The target is an HNH endonuclease from Alphaproteobacteria.

Target sequence: MRDDFTQATAQRLAKRVGFRCSNPGCRKPTSGPGADGGTISLGVAAHITAASQGGPRFNEHLTTEGRRAGENGIWLCQQCSRLVDADDSAFDVADLIEWKTFAEAAAAVELRGYVVRKGRDFASLEAKMPELIGERRTDIHSEPLTREIIALYKYMIYNPGLIPFFCYYYEDHDELLAKLQIFENYGAIYDVRRNDVPRWNFSEDFAEYLLGQ

Starting minibinder sequence: MLTTEEKRQKAIAALKRLLEKAEKKGDKKAARIARRSIEEIETKGLSGPEHEKIRDIAIARARGYDVKKR

A model of the two together, with the target as the first chain:
């Protein structure tokens, strides 16, 4: 016998997280338009502790009412629901409560007019190009407000006026421009060329990444 | 309905739990986020909804999410 959620409880769980999967690693939308003006619903009100004895994370000390309560529910897409039930040693009750707390916080912040999205993967970028990032990490820690970078040959004489900058030298990095294009593709820098000298700014997200350890 | 002070204390309690978990995991970024958020709540005269906003932004950011004003 299963202690299933009512339709009302399941709908409330979905609404509280904006109909998105509560797994922070997923956040897939679970509802949308269907055929002929109808809707598609792809989410599940999953039990944090199992609905029946022998199920994942079952808590024999809960009442039937406790197992069916919205406090024991988390809104997930079908794939994440199957994952957490199949691998319950990797996903304990505390993990799912933290997922639910995150998903509700994200939805609440979006209601206040913020954009909430997965951060850019600068760690993967650093793993690909540790020397190039390491030089700029050292520089930005010494000059935390500087954002501008330029690419020069070491023999060039360049007078930037009053704007501080960091410099990459072509002689120090094979295929420097191609590497910087990869930085740009990751959103780490953006083009601000003002003359013939190639020039970028660190994005604020990347500056925070470099300064944040 | 919770008062402003009750919302303030609940936000601080949630952020302290976030901080404790971050410190146990060695997650320096999440810990810094939690500490800065607690300090902001403790030093500014904020409304109840503002306490909840700061808490929720910190929770999302601690999970590696960007939160930006539209």
């Amino acid at each position: 016998m299963r202690d299933d959620f009512t339709q009302a409880t399941a709908q409330r769980l979905a609404k509280r997280v904006g109909f998105r999967c509560s797994n922070p690693g997923c956040r897939k939308p679970t509802s949308g338009p269907g055929a002929d003006g109808g809707t598609i619903s792809l989410g599940v009100a999953a039990h944090i502790t199992a609905a029946s004895q022998g199920g994942p994370r079952f808590n024999e000390h809960l009442t039937t009412e406790g197992r069916r309560a919205g406090e024991n529910g988390i809104w997930l897409c079908q794939q994440c629901s199957r994952l957490v039930d199949a691998d319950d040693s990797a996903f304990d009750v505390a993990d799912l409560i933290e997922w639910k707390t995150f998903a509700e916080a994200a939805a609440a912040v979006e209601l206040r007019g913020y954009v909430v999205r997965k951060g850019r993967d600068f760690a993967s970028l650093e793993a690909k190009m540790p020397e190039l990032i390491g030089e700029r990490r050292t520089d930005i820690h010494s000059e935390p407000l500087t954002r501008e970078i330029i690419a020069l040959y070491k023999y060039m004489i360049y007078n930037p006026g009053l704007i501080p900058f960091f410099c990459y030298y072509y002689e120090d990095h094979d295929e420097l421009l191609a590497k910087l294009q990869i930085f740009e593709n990751y959103g780490a820098i953006y083009d601000v060329r003002r003359n013939d000298v190639p020039r970028w700014n660190f994005s604020e997200d990347f500056a925070e990444y470099l300064l944040g350890q | 309905m919770l008062t402003t002070e009750e919302k303030r204390q609940k936000a601080i309690a949630a952020l302290k739990r976030l901080l404790e978990k971050a410190e146990k995991k060695g997650d320096k970024k999440a810990a810094r986020i939690a500490r800065r958020s607690i300090e902001e709540i403790e030093t500014k005269g904020l409304s109840g909804p503002e306490h909840e906003k700061i808490r929720d932004i910190a929770i999302a950011r601690a999970r590696g999410y960007d939160v930006k004003k539209r």

All structures and outcomes below are computed predictions, plausible but never checked by measurement.

The first design made Ile57Tyr/Arg63Ile in helix 3 of the starting binder, the initial template. Ile57 had rested on target Val109 and Tyr114, while Arg63 touched target Pro24 and Phe102 and formed a salt bridge with Glu98. Here the pair sharply lowered predicted binding. No reliable complex emerged, leaving the cause unclear.

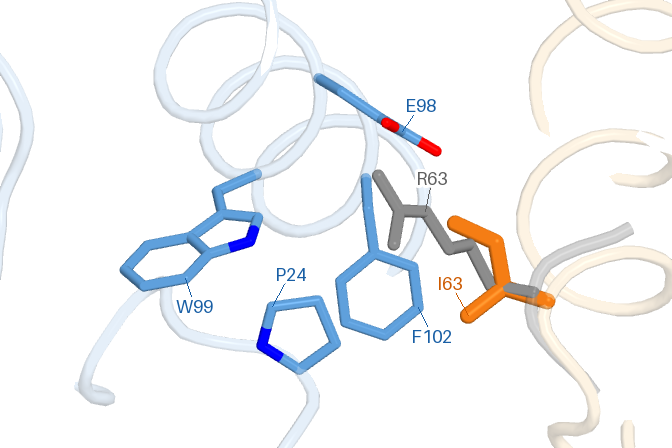
Arg63Ile near target Pro24, Glu98 and Phe102, with the old side chain gray, the new one orange and target residues blue. Only one of the repeated predictions is pictured each time, with dashes for its possible hydrogen bonds; the text counts only contacts that most of the models share.

Arg63Ile/Val67Leu combined the same helix substitution with one in the binder's strand, where Val67 had touched target Tyr114 and Val116. Predicted binding trailed far behind the template's. Placement was again uncertain. The shared Ile63, branched close to the backbone, may have fitted poorly, but it was never tested alone.

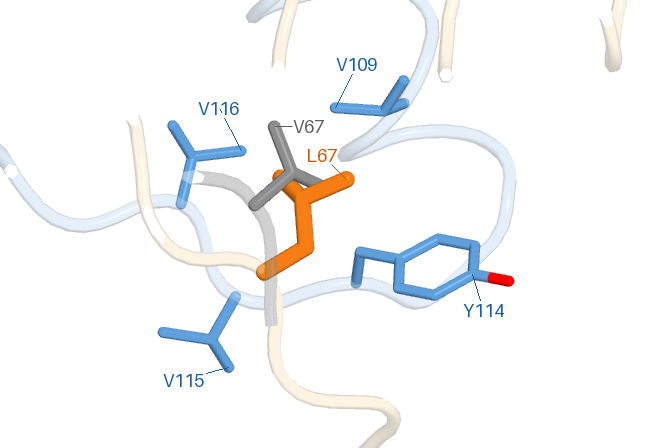
Val67Leu near target Tyr114 and Val116.

Lys21Arg/Lys53Met replaced a helix 1 lysine paired with target Glu98 and a helix 3 lysine lying against target Arg112 and Tyr114. The prediction was that this strengthened binding, and the design became the template. Arg21 bridged both Asp95 and Glu98 on the target, and Met53 added target Val109. Arginine's broad charged group may have suited the acidic pair, while methionine removed a positive charge beside target Arg112.

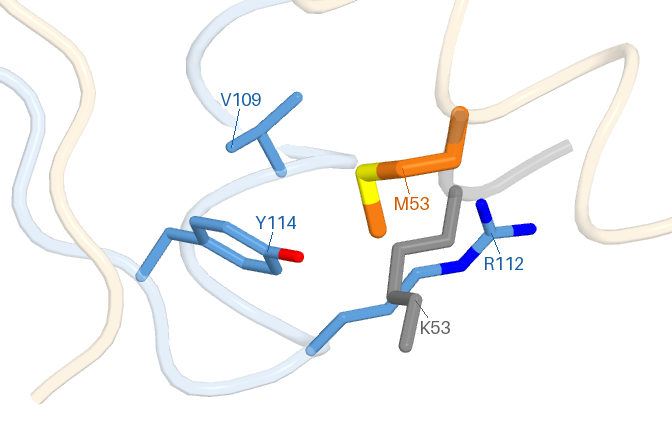
Lys53Met near target Val109, Arg112 and Tyr114.

Pro49Gln/Met53Trp changed that methionine and a helix 3 proline that grazed target Arg112. Against the template, the variant lost on predicted affinity. Gln49 made no lasting contact, Trp53 kept only target Arg112, and binder Ile57 left target Tyr114. The indole was possibly too bulky for this patch.

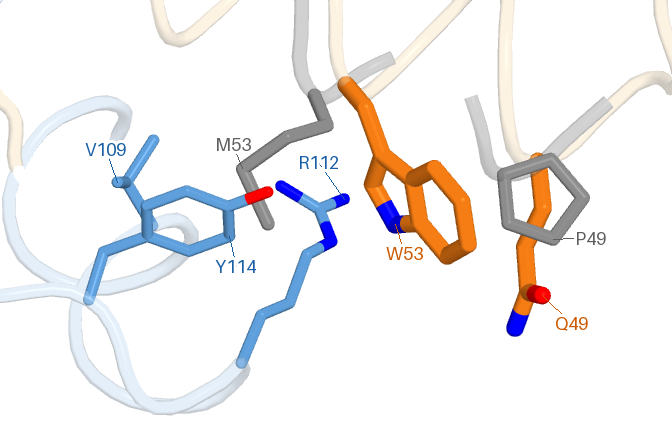
Pro49Gln/Met53Trp near target Val109, Arg112 and Tyr114.

Next came Met53Lys/Asp56His, restoring the lysine and replacing a helix 3 aspartate that sat on target Ala105. It worsened modelled binding. His56 reached target Ala108 and hydrogen-bonded to Arg112, but Lys53 gave up target Val109. Returning a positive charge to this spot may have outweighed the gains.

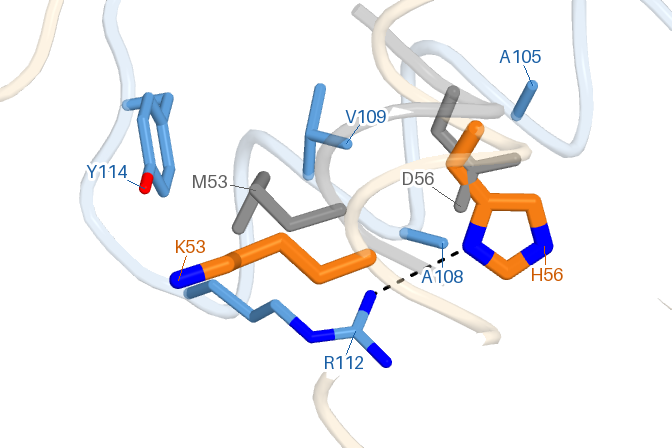
Met53Lys/Asp56His near target Ala105, Ala108, Val109 and Arg112.

Asp56Phe/Tyr65Trp altered the same aspartate and the strand tyrosine, which lay among target Pro24, Phe102 and Val116 to Lys118 and hydrogen-bonded to the Pro24 backbone. With these substitutions, predicted binding went down steeply. Phe56 spread across nonpolar target residues, but Trp65 lacked the hydrogen bond and binder Arg21 lost its salt bridges. The added bulk may have shifted the binder.

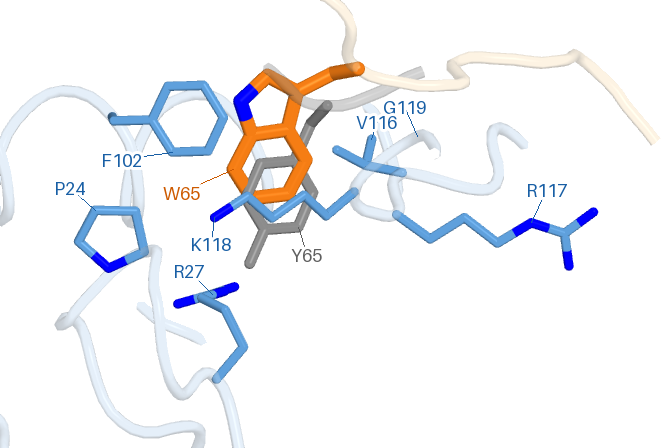
Tyr65Trp near target Pro24, Phe102 and Val116.

Glu52Pro/Lys68Ile/Arg70Leu replaced a helix 3 glutamate paired with target Arg112, a strand lysine bonded to the target's Val115 backbone and Asp205, and the terminal arginine, bonded to the target's Gly113 backbone. Here the substitutions greatly lowered computed binding. Ile68 kept its backbone bond and touched target Arg117, but both salt bridges and the Gly113 bond vanished. Proline may also have distorted the helix.

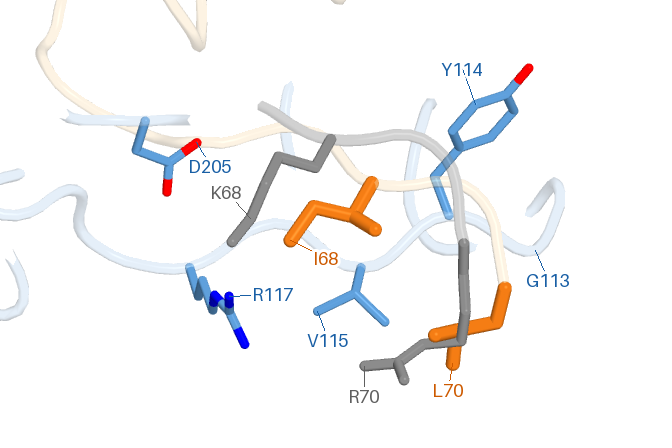
Lys68Ile/Arg70Leu near target Gly113, Val115, Arg117 and Asp205.

Arg21Phe/Asp66Gln removed the arginine bridging target Asp95 and Glu98, plus a strand aspartate that was backbone-bonded to target Arg117 and close to Asp205. Predicted binding resembled that of the template, which was kept. Phe21 lay on target Ala94 and Glu98, and Gln66 hydrogen-bonded to target Asp205. Relief of charge repulsion perhaps offset the lost salt bridges.

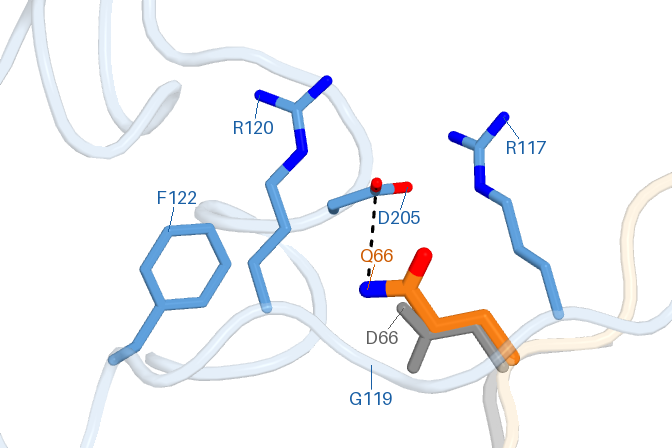
Asp66Gln near target Arg117, Gly119 and Asp205.

Pro49Ile/Gly64Phe changed the proline near target Arg112 and a loop glycine backbone-bonded to target Gly119. The pair was expected to weaken binding. Ile49 nevertheless settled on Arg112, and Phe64 kept the bond while touching target Gly119 to Asp121. The contacts did not explain the loss; the loop may need glycine's backbone freedom.

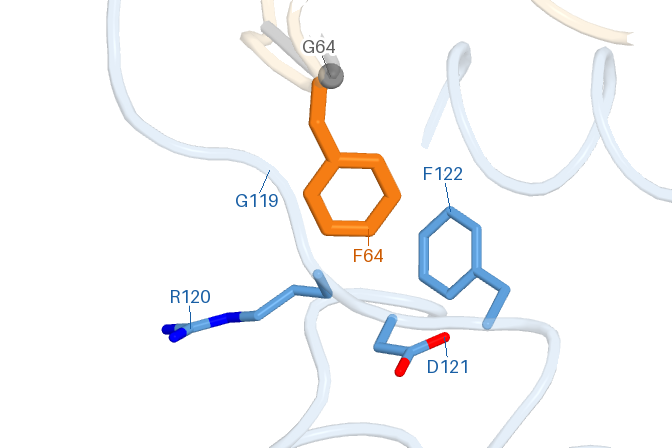
Gly64Phe near target Gly119, Arg120 and Asp121.

Pro49Asp/Arg63Gln replaced the same proline and the arginine that touched target Pro24, Phe102 and Glu98. This variant won on predicted affinity and became the template. Asp49 had no stable partner, and Gln63 stayed on Pro24 and Phe102 without the salt bridge. The contacts offered no clear reason, though less positive charge might suit a site with several target arginines.

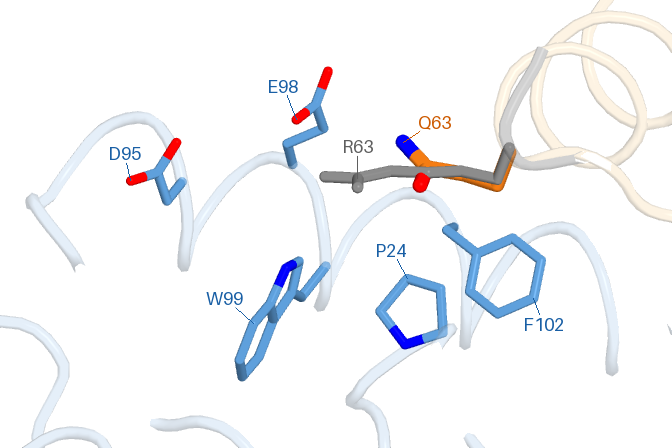
Arg63Gln near target Pro24, Glu98 and Phe102.

Ile59Glu/Tyr65Gln/Asp66Trp changed a helix 3 isoleucine lying on target Thr101, Phe102 and Ala105, the tyrosine beside target Pro24, and the aspartate bonded to target Arg117. The combination severely worsened modelled binding. The binder could not be placed reliably, probably because polar side chains replaced much of the nonpolar cover over target Phe102.

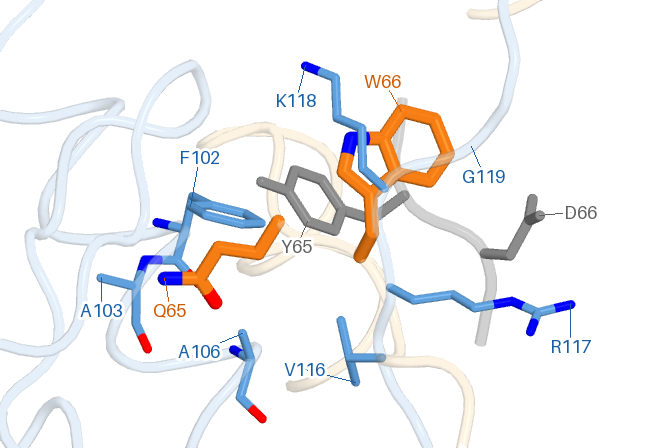
Tyr65Gln/Asp66Trp, overlaid on the template's pose, near target Phe102, Val116 and Arg117.

Arg21Glu/Gly64Arg reversed the charge facing target Asp95 and Glu98 and replaced the glycine bonded to target Gly119. With both in place, predicted binding went down. Glu21 lost steady contact, presumably repelled by the acidic pair. Arg64 kept the backbone bond but may have strained the loop.

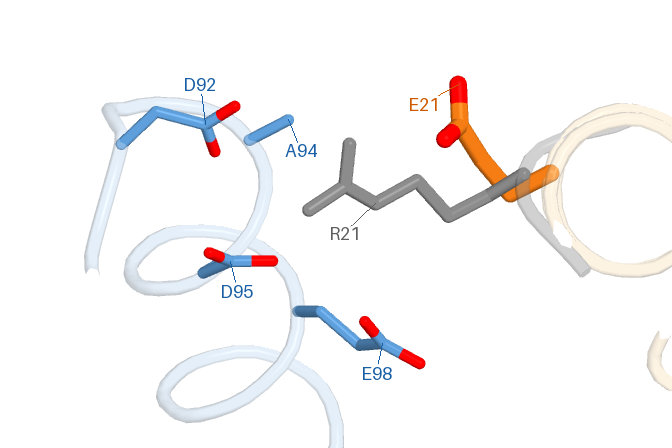
Arg21Glu near target Ala94, Asp95 and Glu98.

Arg21Lys/Met53Lys/Gln63Arg restored the starting residues at positions facing target Glu98, Tyr114 and Phe102, respectively. Here the reversions lowered predicted binding. Arg63 regained its salt bridge to target Glu98, but Lys21 missed target Ala94 and Asp95, and Lys53 missed Val109. Since Asp49 remained, it apparently could not supply the template's whole advantage alone.

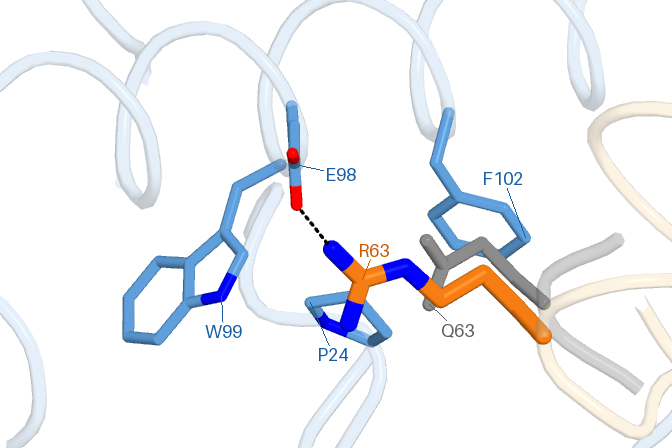
Gln63Arg near target Pro24, Glu98 and Phe102.

Gly64Ala/Tyr65Phe/Val67Ala altered the glycine bonded to target Gly119, the tyrosine bonded to target Pro24, and the valine on target Tyr114 and Val116. Computed binding fell far short of the template's, with no trustworthy complex. A stiffer loop, a missing hydroxyl and a smaller nonpolar side chain could each have contributed.

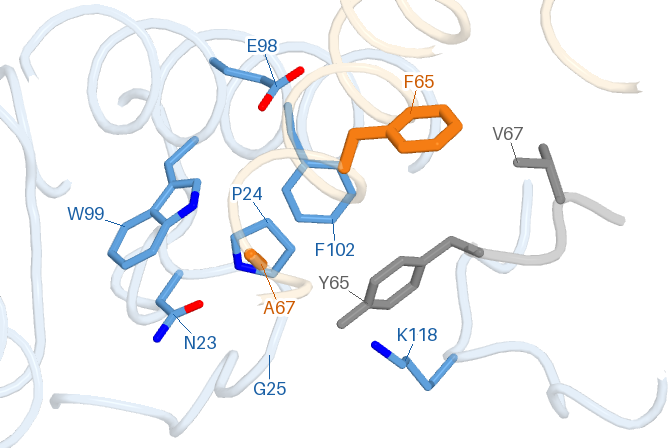
Tyr65Phe/Val67Ala, overlaid on the template's pose, near target Pro24, Phe102 and Lys118.

Tyr65Trp/Lys68Ile enlarged that tyrosine and replaced the lysine, which was backbone-bonded to target Val115 and near the like-charged Arg117. The prediction was for essentially unchanged binding, so the template stayed. Trp65 retained the tyrosine's contacts, including the Pro24 hydrogen bond, and Ile68 leaned on target Arg117. This suggested that the earlier large losses with these substitutions owed more to their partners, Asp56Phe and Glu52Pro/Arg70Leu.

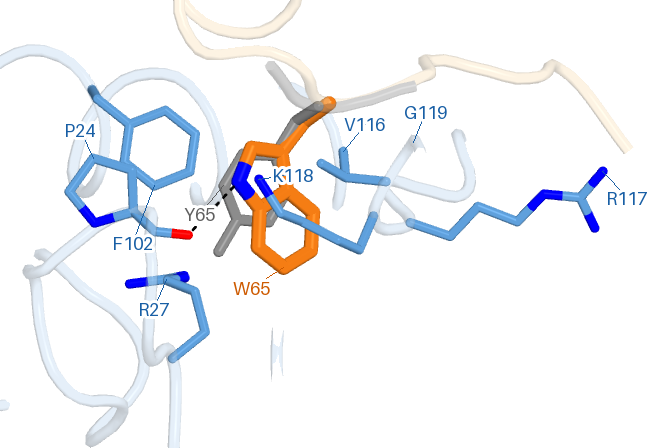
Tyr65Trp near target Pro24, Arg27 and Phe102.

Asp56Thr/Ala60Gln/Lys68Phe changed helix 3 residues resting on target Ala105 and Phe102, along with the same lysine. The variant lost to the template on predicted affinity. Thr56 added target Val109, Gln60 hydrogen-bonded to the target's Phe102 backbone, and Phe68 touched target Arg117. However, binder Ile57, Val67 and Arg70 each lost contacts, so the longer glutamine may have crowded the interface.

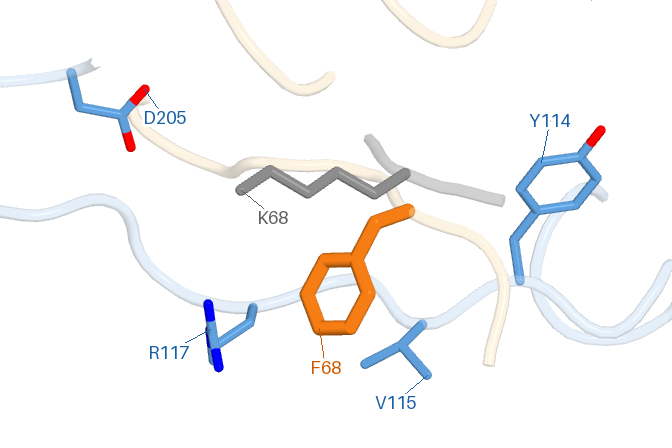
Lys68Phe near target Val115, Arg117 and Asp205.

Lys28Pro/Ala60Val/Lys68Gln replaced a helix 2 lysine with no regular target contact, the alanine on target Phe102 and the lysine near target Arg117. It improved modelled binding and became the template. Val60 nestled against target Ala105, Ala106 and Val116, Gln68 kept the backbone bond without the repulsion, and Pro28 stayed out of contact. Compact nonpolar packing and charge relief were both plausible causes.

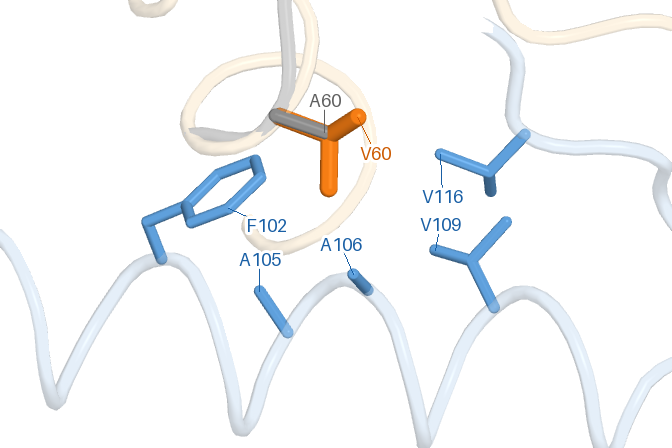
Ala60Val near target Ala105, Ala106 and Val116.

Asp56Asn/Ile57Val made conservative helix 3 substitutions opposite target Ala105 and Val109. Predicted binding stayed about level, and the template was retained. Asn56 held Ala105, while Val57 only brushed Val109. Binder Met53 moved from target Arg112 to Val109, perhaps compensating, and binder Glu52 lost its salt bridge.

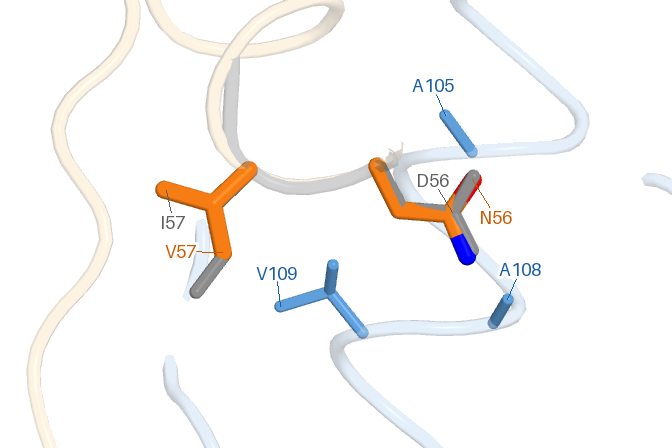
Asp56Asn/Ile57Val near target Ala105 and Val109, with the template overlaid on the new pose.

The best design carried Lys21Arg/Lys28Pro/Pro49Asp/Lys53Met/Ala60Val/Arg63Gln/Lys68Gln. It had a confidently modelled interface and was predicted to bind far better than the start.

Final sequence: MLTTEEKRQKAIAALKRLLERAEKKGDPKAARIARRSIEEIETKGLSGDEHEMIRDIAIVRAQGYDVQKR

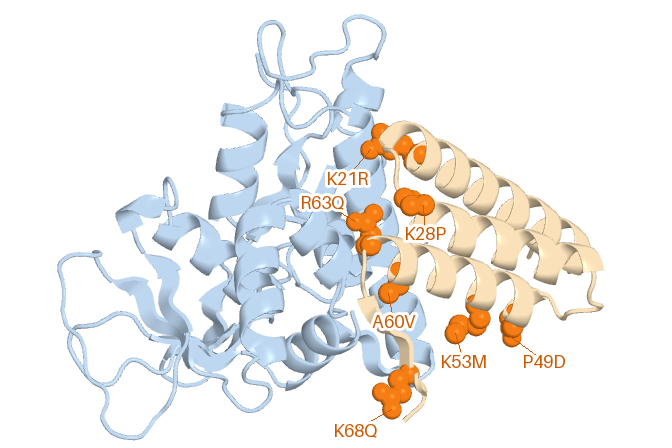
The final complex, with the target pale blue, the binder pale orange and side chains that differ from the start as orange spheres.

Overall, the predictions favored a binder whose helix 3 covered the target's nonpolar face from Phe102 to Val109, while residues 64 to 68 paired with the target's backbone from Val115 to Gly119. The helix did best with nonpolar Met53, Ile59 and Val60, isoleucine or valine at 57, a small polar residue at 56 and neutral Gln63. Beyond it, the predictions favored Gly64, a hydrogen-bonding aromatic at 65, Val67 and an uncharged residue at 68, with Arg21 facing target Asp95 and Glu98.

They disfavored large rings at binder positions 53 and 56, lysine at 53, acids at 21 and 59, proline at 52, isoleucine at 63 and replacement of Gly64. Because substitutions always came in groups, these preferences at single positions remain inferences.